# Changing a minibinder against a fimbrial adhesion protein

A tryptophan on a short helix is the most distinctive residue of this site on the fimbrial-type adhesion domain-containing protein from Enterobacterales.

Target sequence: MRPSGYINTPITRGGSAPDDPRYFTWDIIAGNDSIFTSGTCAINDGKNIDIDFGQIPEWHLSASAAASRYQRRVNVPYRCKSPVSMPIKITLSADASPFSDSAIMTSNQNLGVEMYYENQQIKPGDSIRTELQSGLGSSDLNFVLVKKSSVAVSKGPFNGSAVLVMSAD

Starting binder, 86 residues: SPHVKALDDLANEDIDFDDFMYKLQGIMIDFVNKNFPKKSEKERDALIEKINLILIDKGDELIDQPNAKKKMVAILKILFKEALNQ

Predicted starting complex, target first:
Amino acid sequence: MRPSGYINTPITRGGSAPDDPRYFTWDIIAGNDSIFTSGTCAINDGKNIDIDFGQIPEWHLSASAAASRYQRRVNVPYRCKSPVSMPIKITLSADASPFSDSAIMTSNQNLGVEMYYENQQIKPGDSIRTELQSGLGSSDLNFVLVKKSSVAVSKGPFNGSAVLVMSAD
Amino acid sequence: SPHVKALDDLANEDIDFDDFMYKLQGIMIDFVNKNFPKKSEKERDALIEKINLILIDKGDELIDQPNAKKKMVAILKILFKEALNQ
């Protein structure tokens, strides 16, 4: 049986109007891989991880992740039913932005989100290498909002989505 | 200089500071793209980002000060002069 995650279509939620640019939401869905002896693992207990960058003046946007003022740190737990201890990969399954293969695509073609693990960028299609110990693990992730160089970004709300997929390393 | 004229006109526009900064950045991007044709696209993008980070920092510093728009225009004129003299 092939494990699958589901992608929760990003729905901008908050207490704000639909044209508020502060909403960025995305879902992290655990894939169960039949390679694991348990056959059942969850990322973030099967719950979405919502990343909201808040209200952003257009002129605050930066092409440099290091200089970006819009970063969100999240601890992402991993749990399997079986108490396995093994190396694992956590793959970032996302579309890349049209302006950079390093940034997750958003609904604004000039905005992207970079994901970092231990100060290393994880690009769309790439993986974190980590481990389970007794069926448990976690990663501290940092999501950084960036823009395309040399453009002024249009006003309005934006959203995006990505999937984290667990597999054997 | 058409960019200097555009900056002076912008400093006198009756718009809020966020819209002013947005237009200021547009003028800066156009300046770099038109005045450094011998640079590669990557080199122009790096220069644009370098200037933009200064503008963001100074915008946050000056937003609540008197004459913020004119001060920002003065800063960008200096940055244009420095970029042309490299």
């Amino acid at each position: 049986m092939r494990p699958s995650g589901y992608i929760n279509t990003p729905i901008t939620r908050g207490g704000s109007a639909p044209d508020d640019p502060r909403y960025f939401t995305w879902d992290i869905i655990a894939g169960n891989d039949s390679i694991f002896t348990s056959g059942t693992c969850a990322i973030n207990d099967g719950k979405n991880i919502d990343i909201d960058f808040g209200q952003i003046p257009e002129w605050h946007l930066s092409a440099s992740a290091a200089a970006s003022r819009y970063q969100r740190r999240v601890n992402v737990p991993y749990r399997c039913k079986s108490p396995v201890s093994m190396p694992i990969k956590i793959t970032l399954s996302a579309d890349a932005s049209p302006f950079s293969d390093s940034a997750i695509m958003t609904s604004n073609q000039n905005l992207g989100v970079e994901m970092y693990y231990e100060n290393q960028q994880i690009k769309p299609g790439d993986s974190i290498r980590t481990e389970l110990q007794s069926g448990l693990g976690s990663s501290d992730l940092n999501f950084v909002l960036v823009k395309k160089s040399s453009v002024a970004v249009s006003k309005g709300p934006f959203n995006g989505s990505a999937v984290l997929v667990m597999s054997a390393d | 200089s058409p960019h200097v004229k555009a900056l002076d006109d912008l400093a006198n526009e009756d718009i809020d500071f966020d819209d002013f900064m947005y237009k200021l950045q547009g003028i800066m991007i156009d300046f770099v793209n038109k005045n450094f044709p011998k640079k590669s696209e990557k080199e122009r993008d790096a220069l644009i980002e370098k200037i933009n980070l200064i503008l963001i920092d100074k915008g946050d510093e000056l937003i609540d000060q008197p004459n913020a728009k004119k001060k920002m225009v003065a800063i960008l004129k200096i940055l244009f002069k420095e970029a042309l003299n490299q």

All structures and outcomes here are computed predictions, and binding has not been measured.

At the start, binder helices 2 and 3 surround that tryptophan, target W59. They also reach the target's H60 to R69 stretch and its S149 to K155 loop. Each step changes the running best, initially the starting binder.

## Step 1: M21->Q

Binder M21, in helix 2, rests against target W59. What does glutamine do there?

Result: The variant is predicted to bind far worse, with no reliable placement on the target. A polar amide probably replaces methionine poorly against the tryptophan ring.

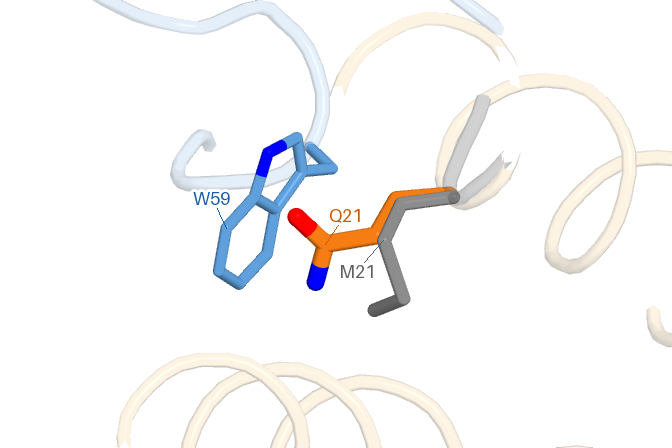
M21->Q overlaid on the earlier pose beside target W59, with the old side chain gray, the new one orange and the target blue. Here and below, any dashes link polar atoms that lie close in one sampled model; some don't hold up in repeat predictions, and the text doesn't count them.

## Step 2: D18->E/D45->G

Binder D18 touches and hydrogen-bonds to target W59, while binder D45 meets target S149 and bonds to S150. What follows from lengthening the first side chain and removing the second?

Result: The pair is predicted to be harmless, but is not kept. E18 still touches W59 without the hydrogen bond, and the G45 backbone bonds to S149. A new bond from binder Y22 to the target's V153 backbone may help offset the losses.

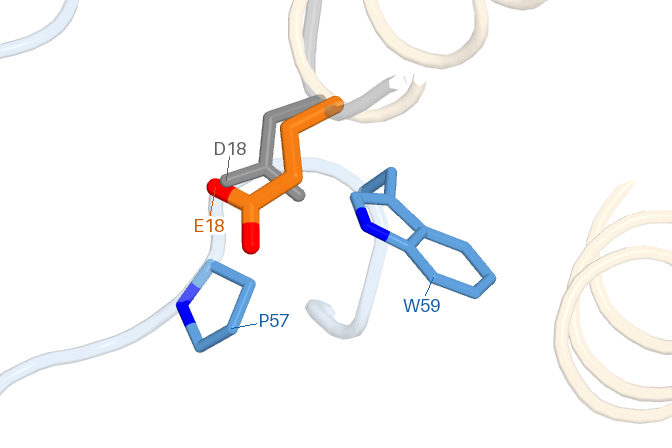
D18->E beside target P57 and W59.

## Step 3: M21->R

How does arginine fare in place of binder M21, against target W59?

Result: It is expected to hurt badly, and no dependable complex emerges. As with glutamine, the likely problem is a polar group where the ring favors hydrophobic contact.

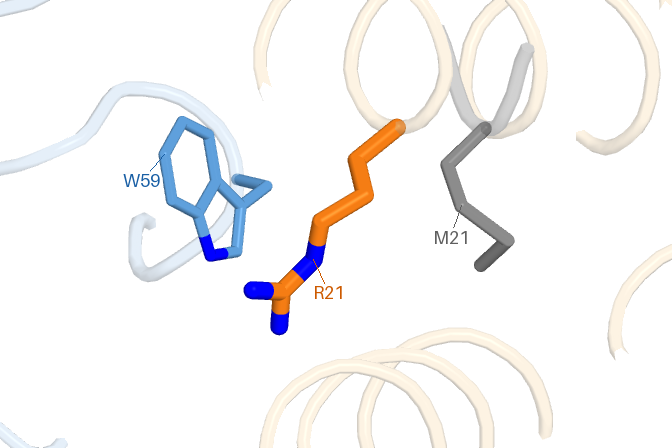
M21->R beside target W59.

## Step 4: E49->R/L53->A

In helix 3, binder E49 hydrogen-bonds to target S62 and the backbone of A63 and S64, while binder L53 touches target A67. What happens with arginine and alanine?

Result: Predicted binding is much worse, and the pose is uncertain. Arginine cannot accept hydrogen bonds as glutamate does, though the shortened side chain at 53 could also contribute.

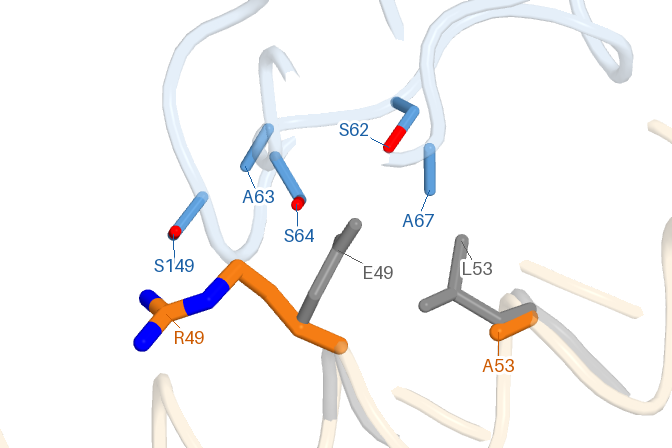
E49->R/L53->A overlaid on the earlier pose, near target S62, A63, S64 and A67.

## Step 5: Q25->E

Binder Q25 lies against target W59 and hydrogen-bonds to its backbone. What does a negative charge do here?

Result: The change is predicted to be helpful and enters the running best. E25 forms a salt bridge with target K147 and touches A152, despite the target's acidic E58 nearby. Either new contact might explain the gain, although contacts also shift elsewhere.

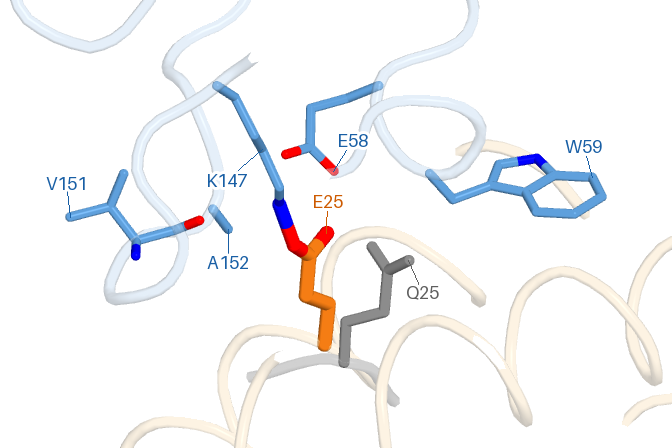
Q25->E among target E58, W59, K147 and A152.

## Step 6: D19->V/I56->K

Binder D19 pairs with target K155, and binder I56 grazes target W59 to S62 and R69. How do valine and lysine compare?

Result: Together they are expected to hurt greatly, leaving no trustworthy pose. Valine cannot form the salt bridge, and lysine may be repelled by R69, but these effects cannot be separated.

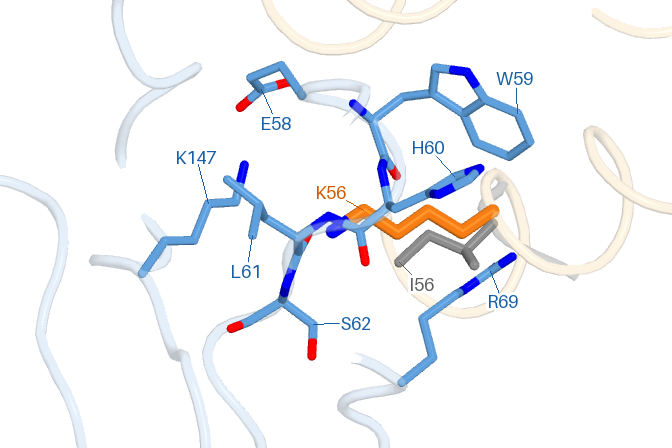
I56->K overlaid on the earlier pose, near target W59, H60 and R69.

## Step 7: N33->Q/N67->G

Neither binder N33, in helix 2, nor binder N67, in a loop, keeps steady contact with the target. Do glutamine and glycine make a difference?

Result: This design is predicted to bind better, and both changes carry forward. Q33 only brushes target S150 and G67 has no lasting contact, so the contacts do not explain the gain.

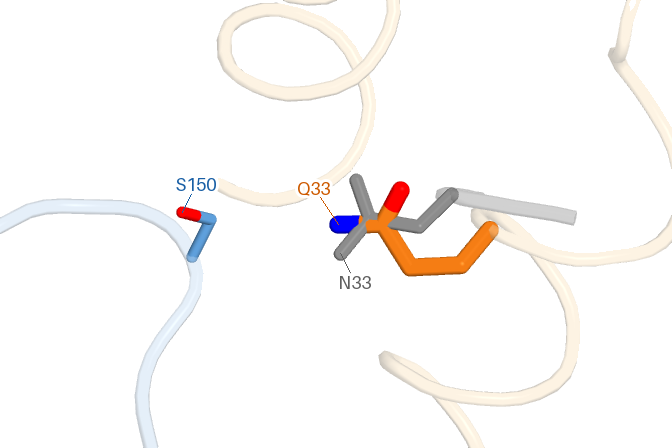
N33->Q beside target S150.

## Step 8: E25->R/I56->V

Binder E25 bridges to target K147 near E58, and binder I56 lightly meets the region around target W59. What comes of reversing the charge and trimming the isoleucine?

Result: The pair is predicted to be very harmful. R25 bridges to E58, and both new side chains touch W59. However, arginine sits near the positive K147, and binder E49 and N52 lose their bonds to the target backbone, which may outweigh the gains.

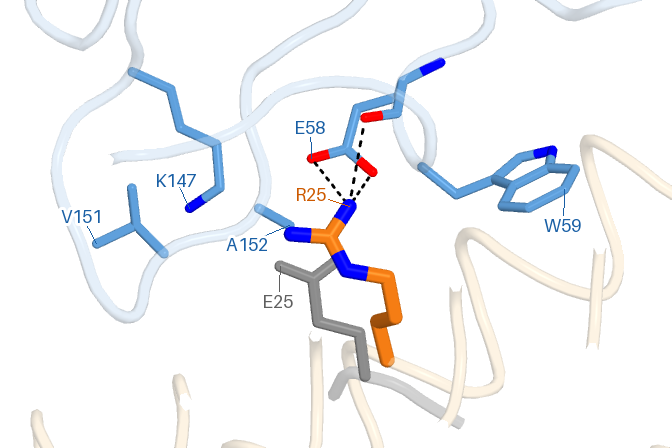
E25->R among target E58, W59 and K147.

## Step 9: E49->A

In the running best, binder E49 touches target A63 and hydrogen-bonds to its backbone. What does alanine do?

Result: This single change is predicted to make binding far worse. A49 only skims target A63 and S149, and binder N52 loses its bond to target L61. Glutamate probably anchors helix 3 to this loop, which also fits step 4.

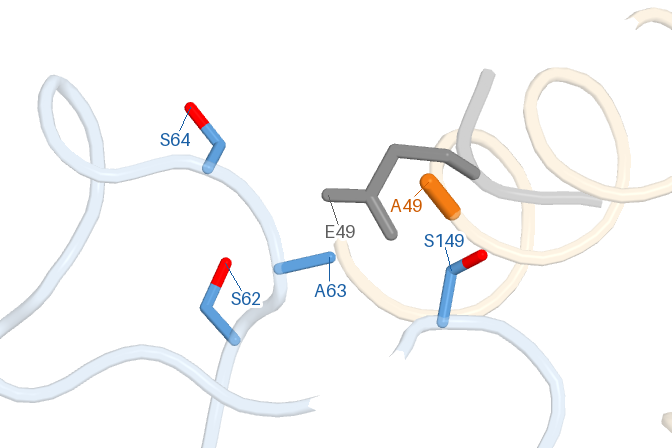
E49->A near target S62, A63, S64 and S149.

## Step 10: A11->P/D19->E

Binder A11 sits in a loop without steady target contact, and binder D19 now just reaches target K155. What do proline and a longer acid bring?

Result: Predicted binding is about the same, and neither change is kept. E19 makes a salt bridge with K155, while P11 stays off the target. An exposed bridge may add little because water competes for both charges.

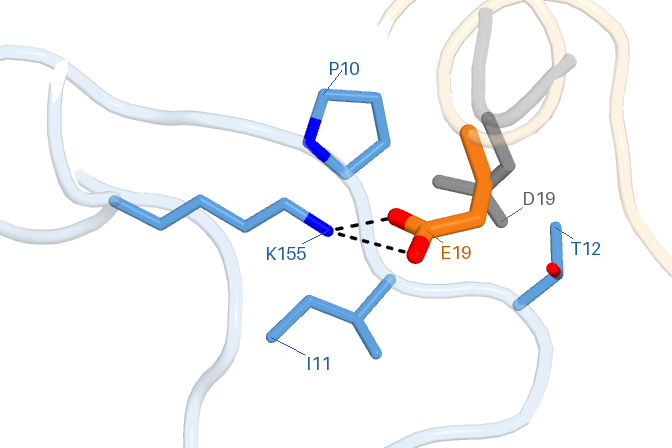
D19->E near target P10, I11, T12 and K155.

## Step 11: Y22->D/D60->E

Binder Y22 lies against target E58, A152 and K155, while binder D60 touches target W59 and pairs with R69. How do aspartate and glutamate fare?

Result: They are expected to hurt severely. D22 bonds to K155 and the W59 backbone, and E60 keeps the bridge while adding a bond to target H60. Losing the aromatic ring and placing an acid near E58 may cost more, though neither change is tested alone.

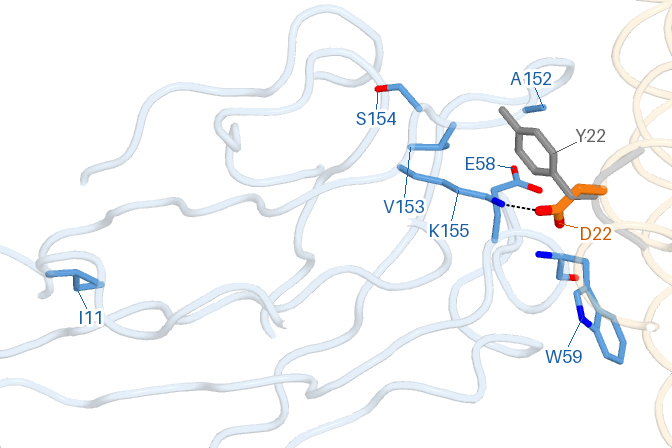
Y22->D among target E58, W59, A152 and K155.

## Step 12: D19->E/Q33->D

Binder D19 and Q33 make glancing contact with target K155 and S150, respectively. What happens with glutamate at 19 and aspartate at 33?

Result: The variant is predicted to bind much worse and cannot be placed reliably. Since E19 is tolerated in step 10, suspicion falls on D33, perhaps because aspartate suits helices poorly.

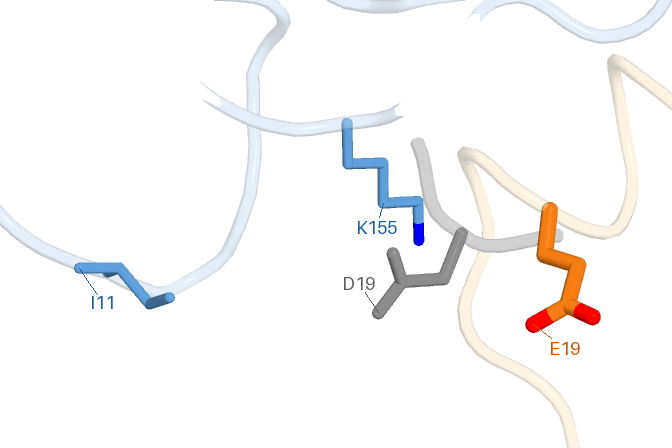
D19->E near target I11 and K155.

## Step 13: A11->P/I78->K

Binder A11, in its loop, and binder I78, in helix 4, both lack steady target contact. What is the effect of proline and lysine?

Result: The pair is expected to help and joins the running best. Neither new residue engages the target, although binder I56 now rests against target H60. An indirect effect through the fold is possible, but the contacts leave the cause open.

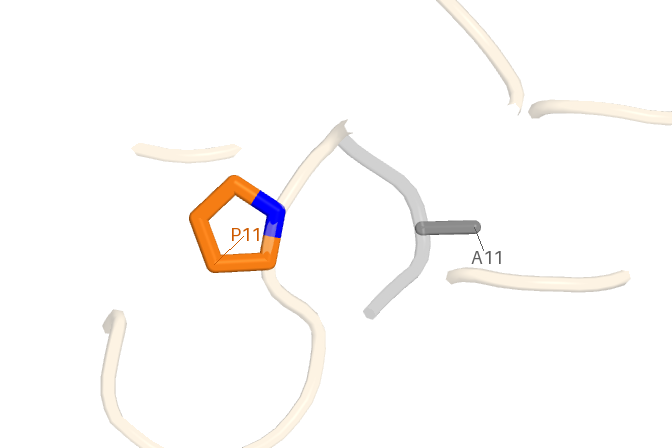
A11->P, with the old binder overlaid on the new pose and no target residue close enough to draw.

## Step 14: D19->E/P37->S

Binder D19 again pairs with target K155, while binder loop residue P37 has no stable target partner. How do glutamate and serine compare?

Result: The changes are predicted to be harmless, and the running best stands. Neither new residue holds a target contact, suggesting that the K155 bridge is dispensable.

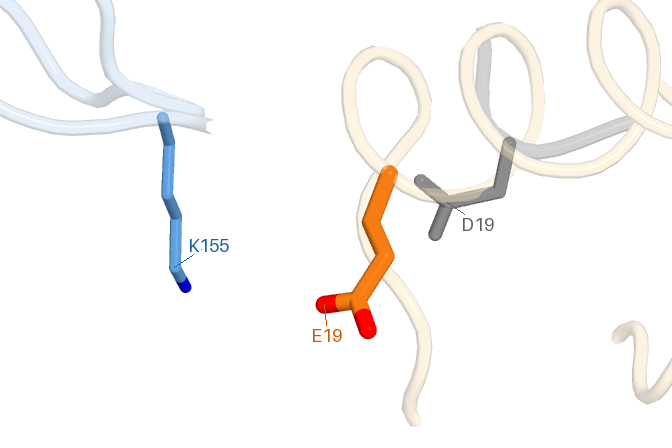
D19->E beside target K155.

## Step 15: E25->Q/F31->W

Binder E25 pairs with target K147 and touches A152, whereas binder F31, also in helix 2, has no steady contact. What follows from restoring glutamine and enlarging the ring?

Result: Predicted binding is essentially unchanged, and the pair is not adopted. Q25 retains the A152 contact, W31 stays off the target, and binder L53 regains target A67. Either the K147 bridge matters little or other shifts compensate.

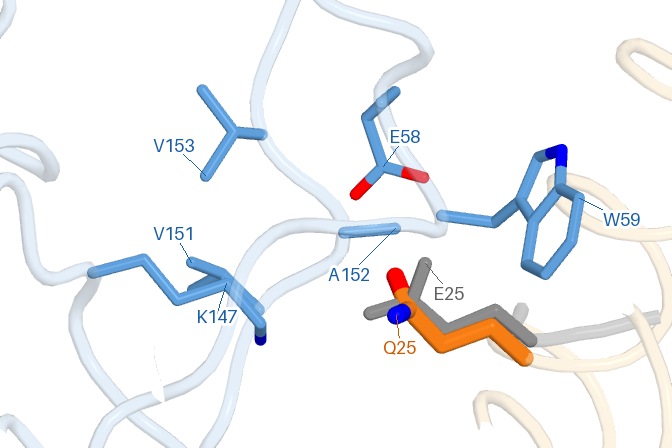
E25->Q among target E58, W59, K147 and A152.

## Step 16: F17->W/M21->F

Binder F17 and M21 both press against target W59. What do larger, aromatic side chains do?

Result: This pair is predicted to be highly harmful, with no convincing pose. Both remain hydrophobic, so crowding around W59 by one or both is a plausible cause.

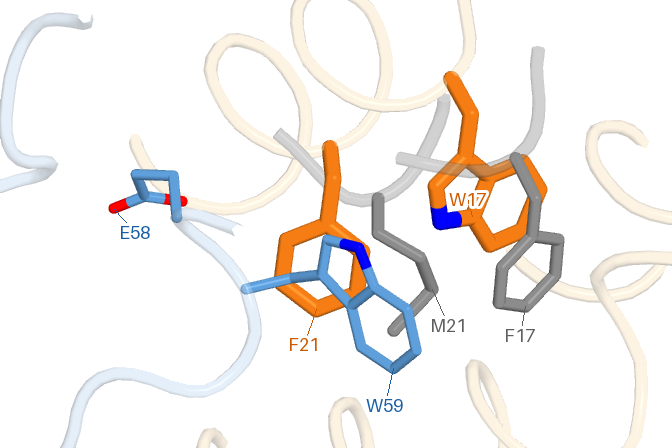
F17->W/M21->F beside target E58 and W59.

## Step 17: I29->F/N52->K

Binder I29 lies along target S150, V151 and A152, and binder N52 hydrogen-bonds to the target's L61 backbone. How do phenylalanine and lysine fare?

Result: The design is predicted to bind worse. F29 keeps the same neighbors, and K52 bonds to the backbone of target W59 and L61. Binder E25 loses its bridge to target K147, perhaps a sign that the bulkier residues disturb the fit.

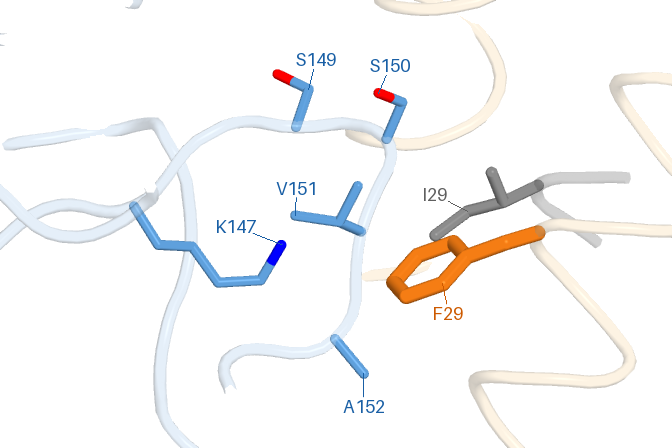
I29->F near target K147, S150, V151 and A152.

## Step 18: E25->L/N52->F

Binder E25 and N52 make polar contacts with target K147 and the L61 backbone. What if both become hydrophobic?

Result: The changes are expected to hurt greatly, and the binder's placement is uncertain. Neither side chain can hydrogen-bond, which may leave polar target groups covered but unpartnered.

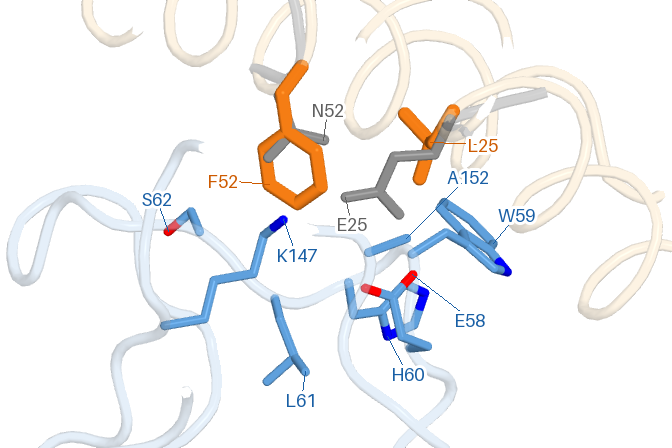
E25->L/N52->F overlaid on the earlier pose, near target E58, W59, L61 and K147.

## The overall best and what this target wants

The overall best comes from step 13, carries A11->P/Q25->E/N33->Q/N67->G/I78->K, and is predicted to bind far better than the start.

Final sequence: SPHVKALDDLPNEDIDFDDFMYKLEGIMIDFVQKNFPKKSEKERDALIEKINLILIDKGDELIDQPGAKKKMVAILKKLFKEALNQ

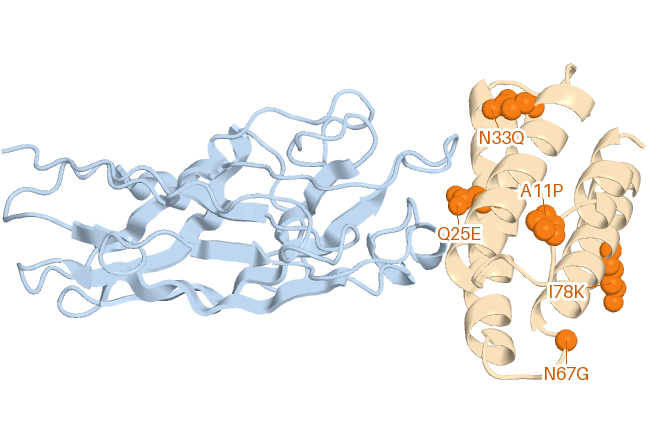
The final complex, with the target pale blue, the binder pale orange and side chains that differ from the start as orange spheres.

The predictions favor closely fitted hydrophobic side chains around target W59, with methionine at binder position 21 alongside F17. They also favor binder E49, whose carboxylate bonds to the target backbone at A63 and S64. Single changes support both M21 and E49.

Glutamate is favored at binder position 25, near target K147 and A152, although glutamine is tolerated in a later combination. Paired changes suggest, less firmly, keeping the binder's aromatic Y22, aliphatic I29 and I56, small polar N52, and acidic D60 opposite target R69. Binder positions 18 and 19 accept either acid, and some predicted gains arise away from the interface.

The predictions disfavor polar residues at binder position 21 and loss of the acid at 49. In the combinations tried, they also disfavor extra bulk beside target W59, arginine or leucine at binder position 25, aspartate at 22 or 33, lysine at 56, and large side chains at 52.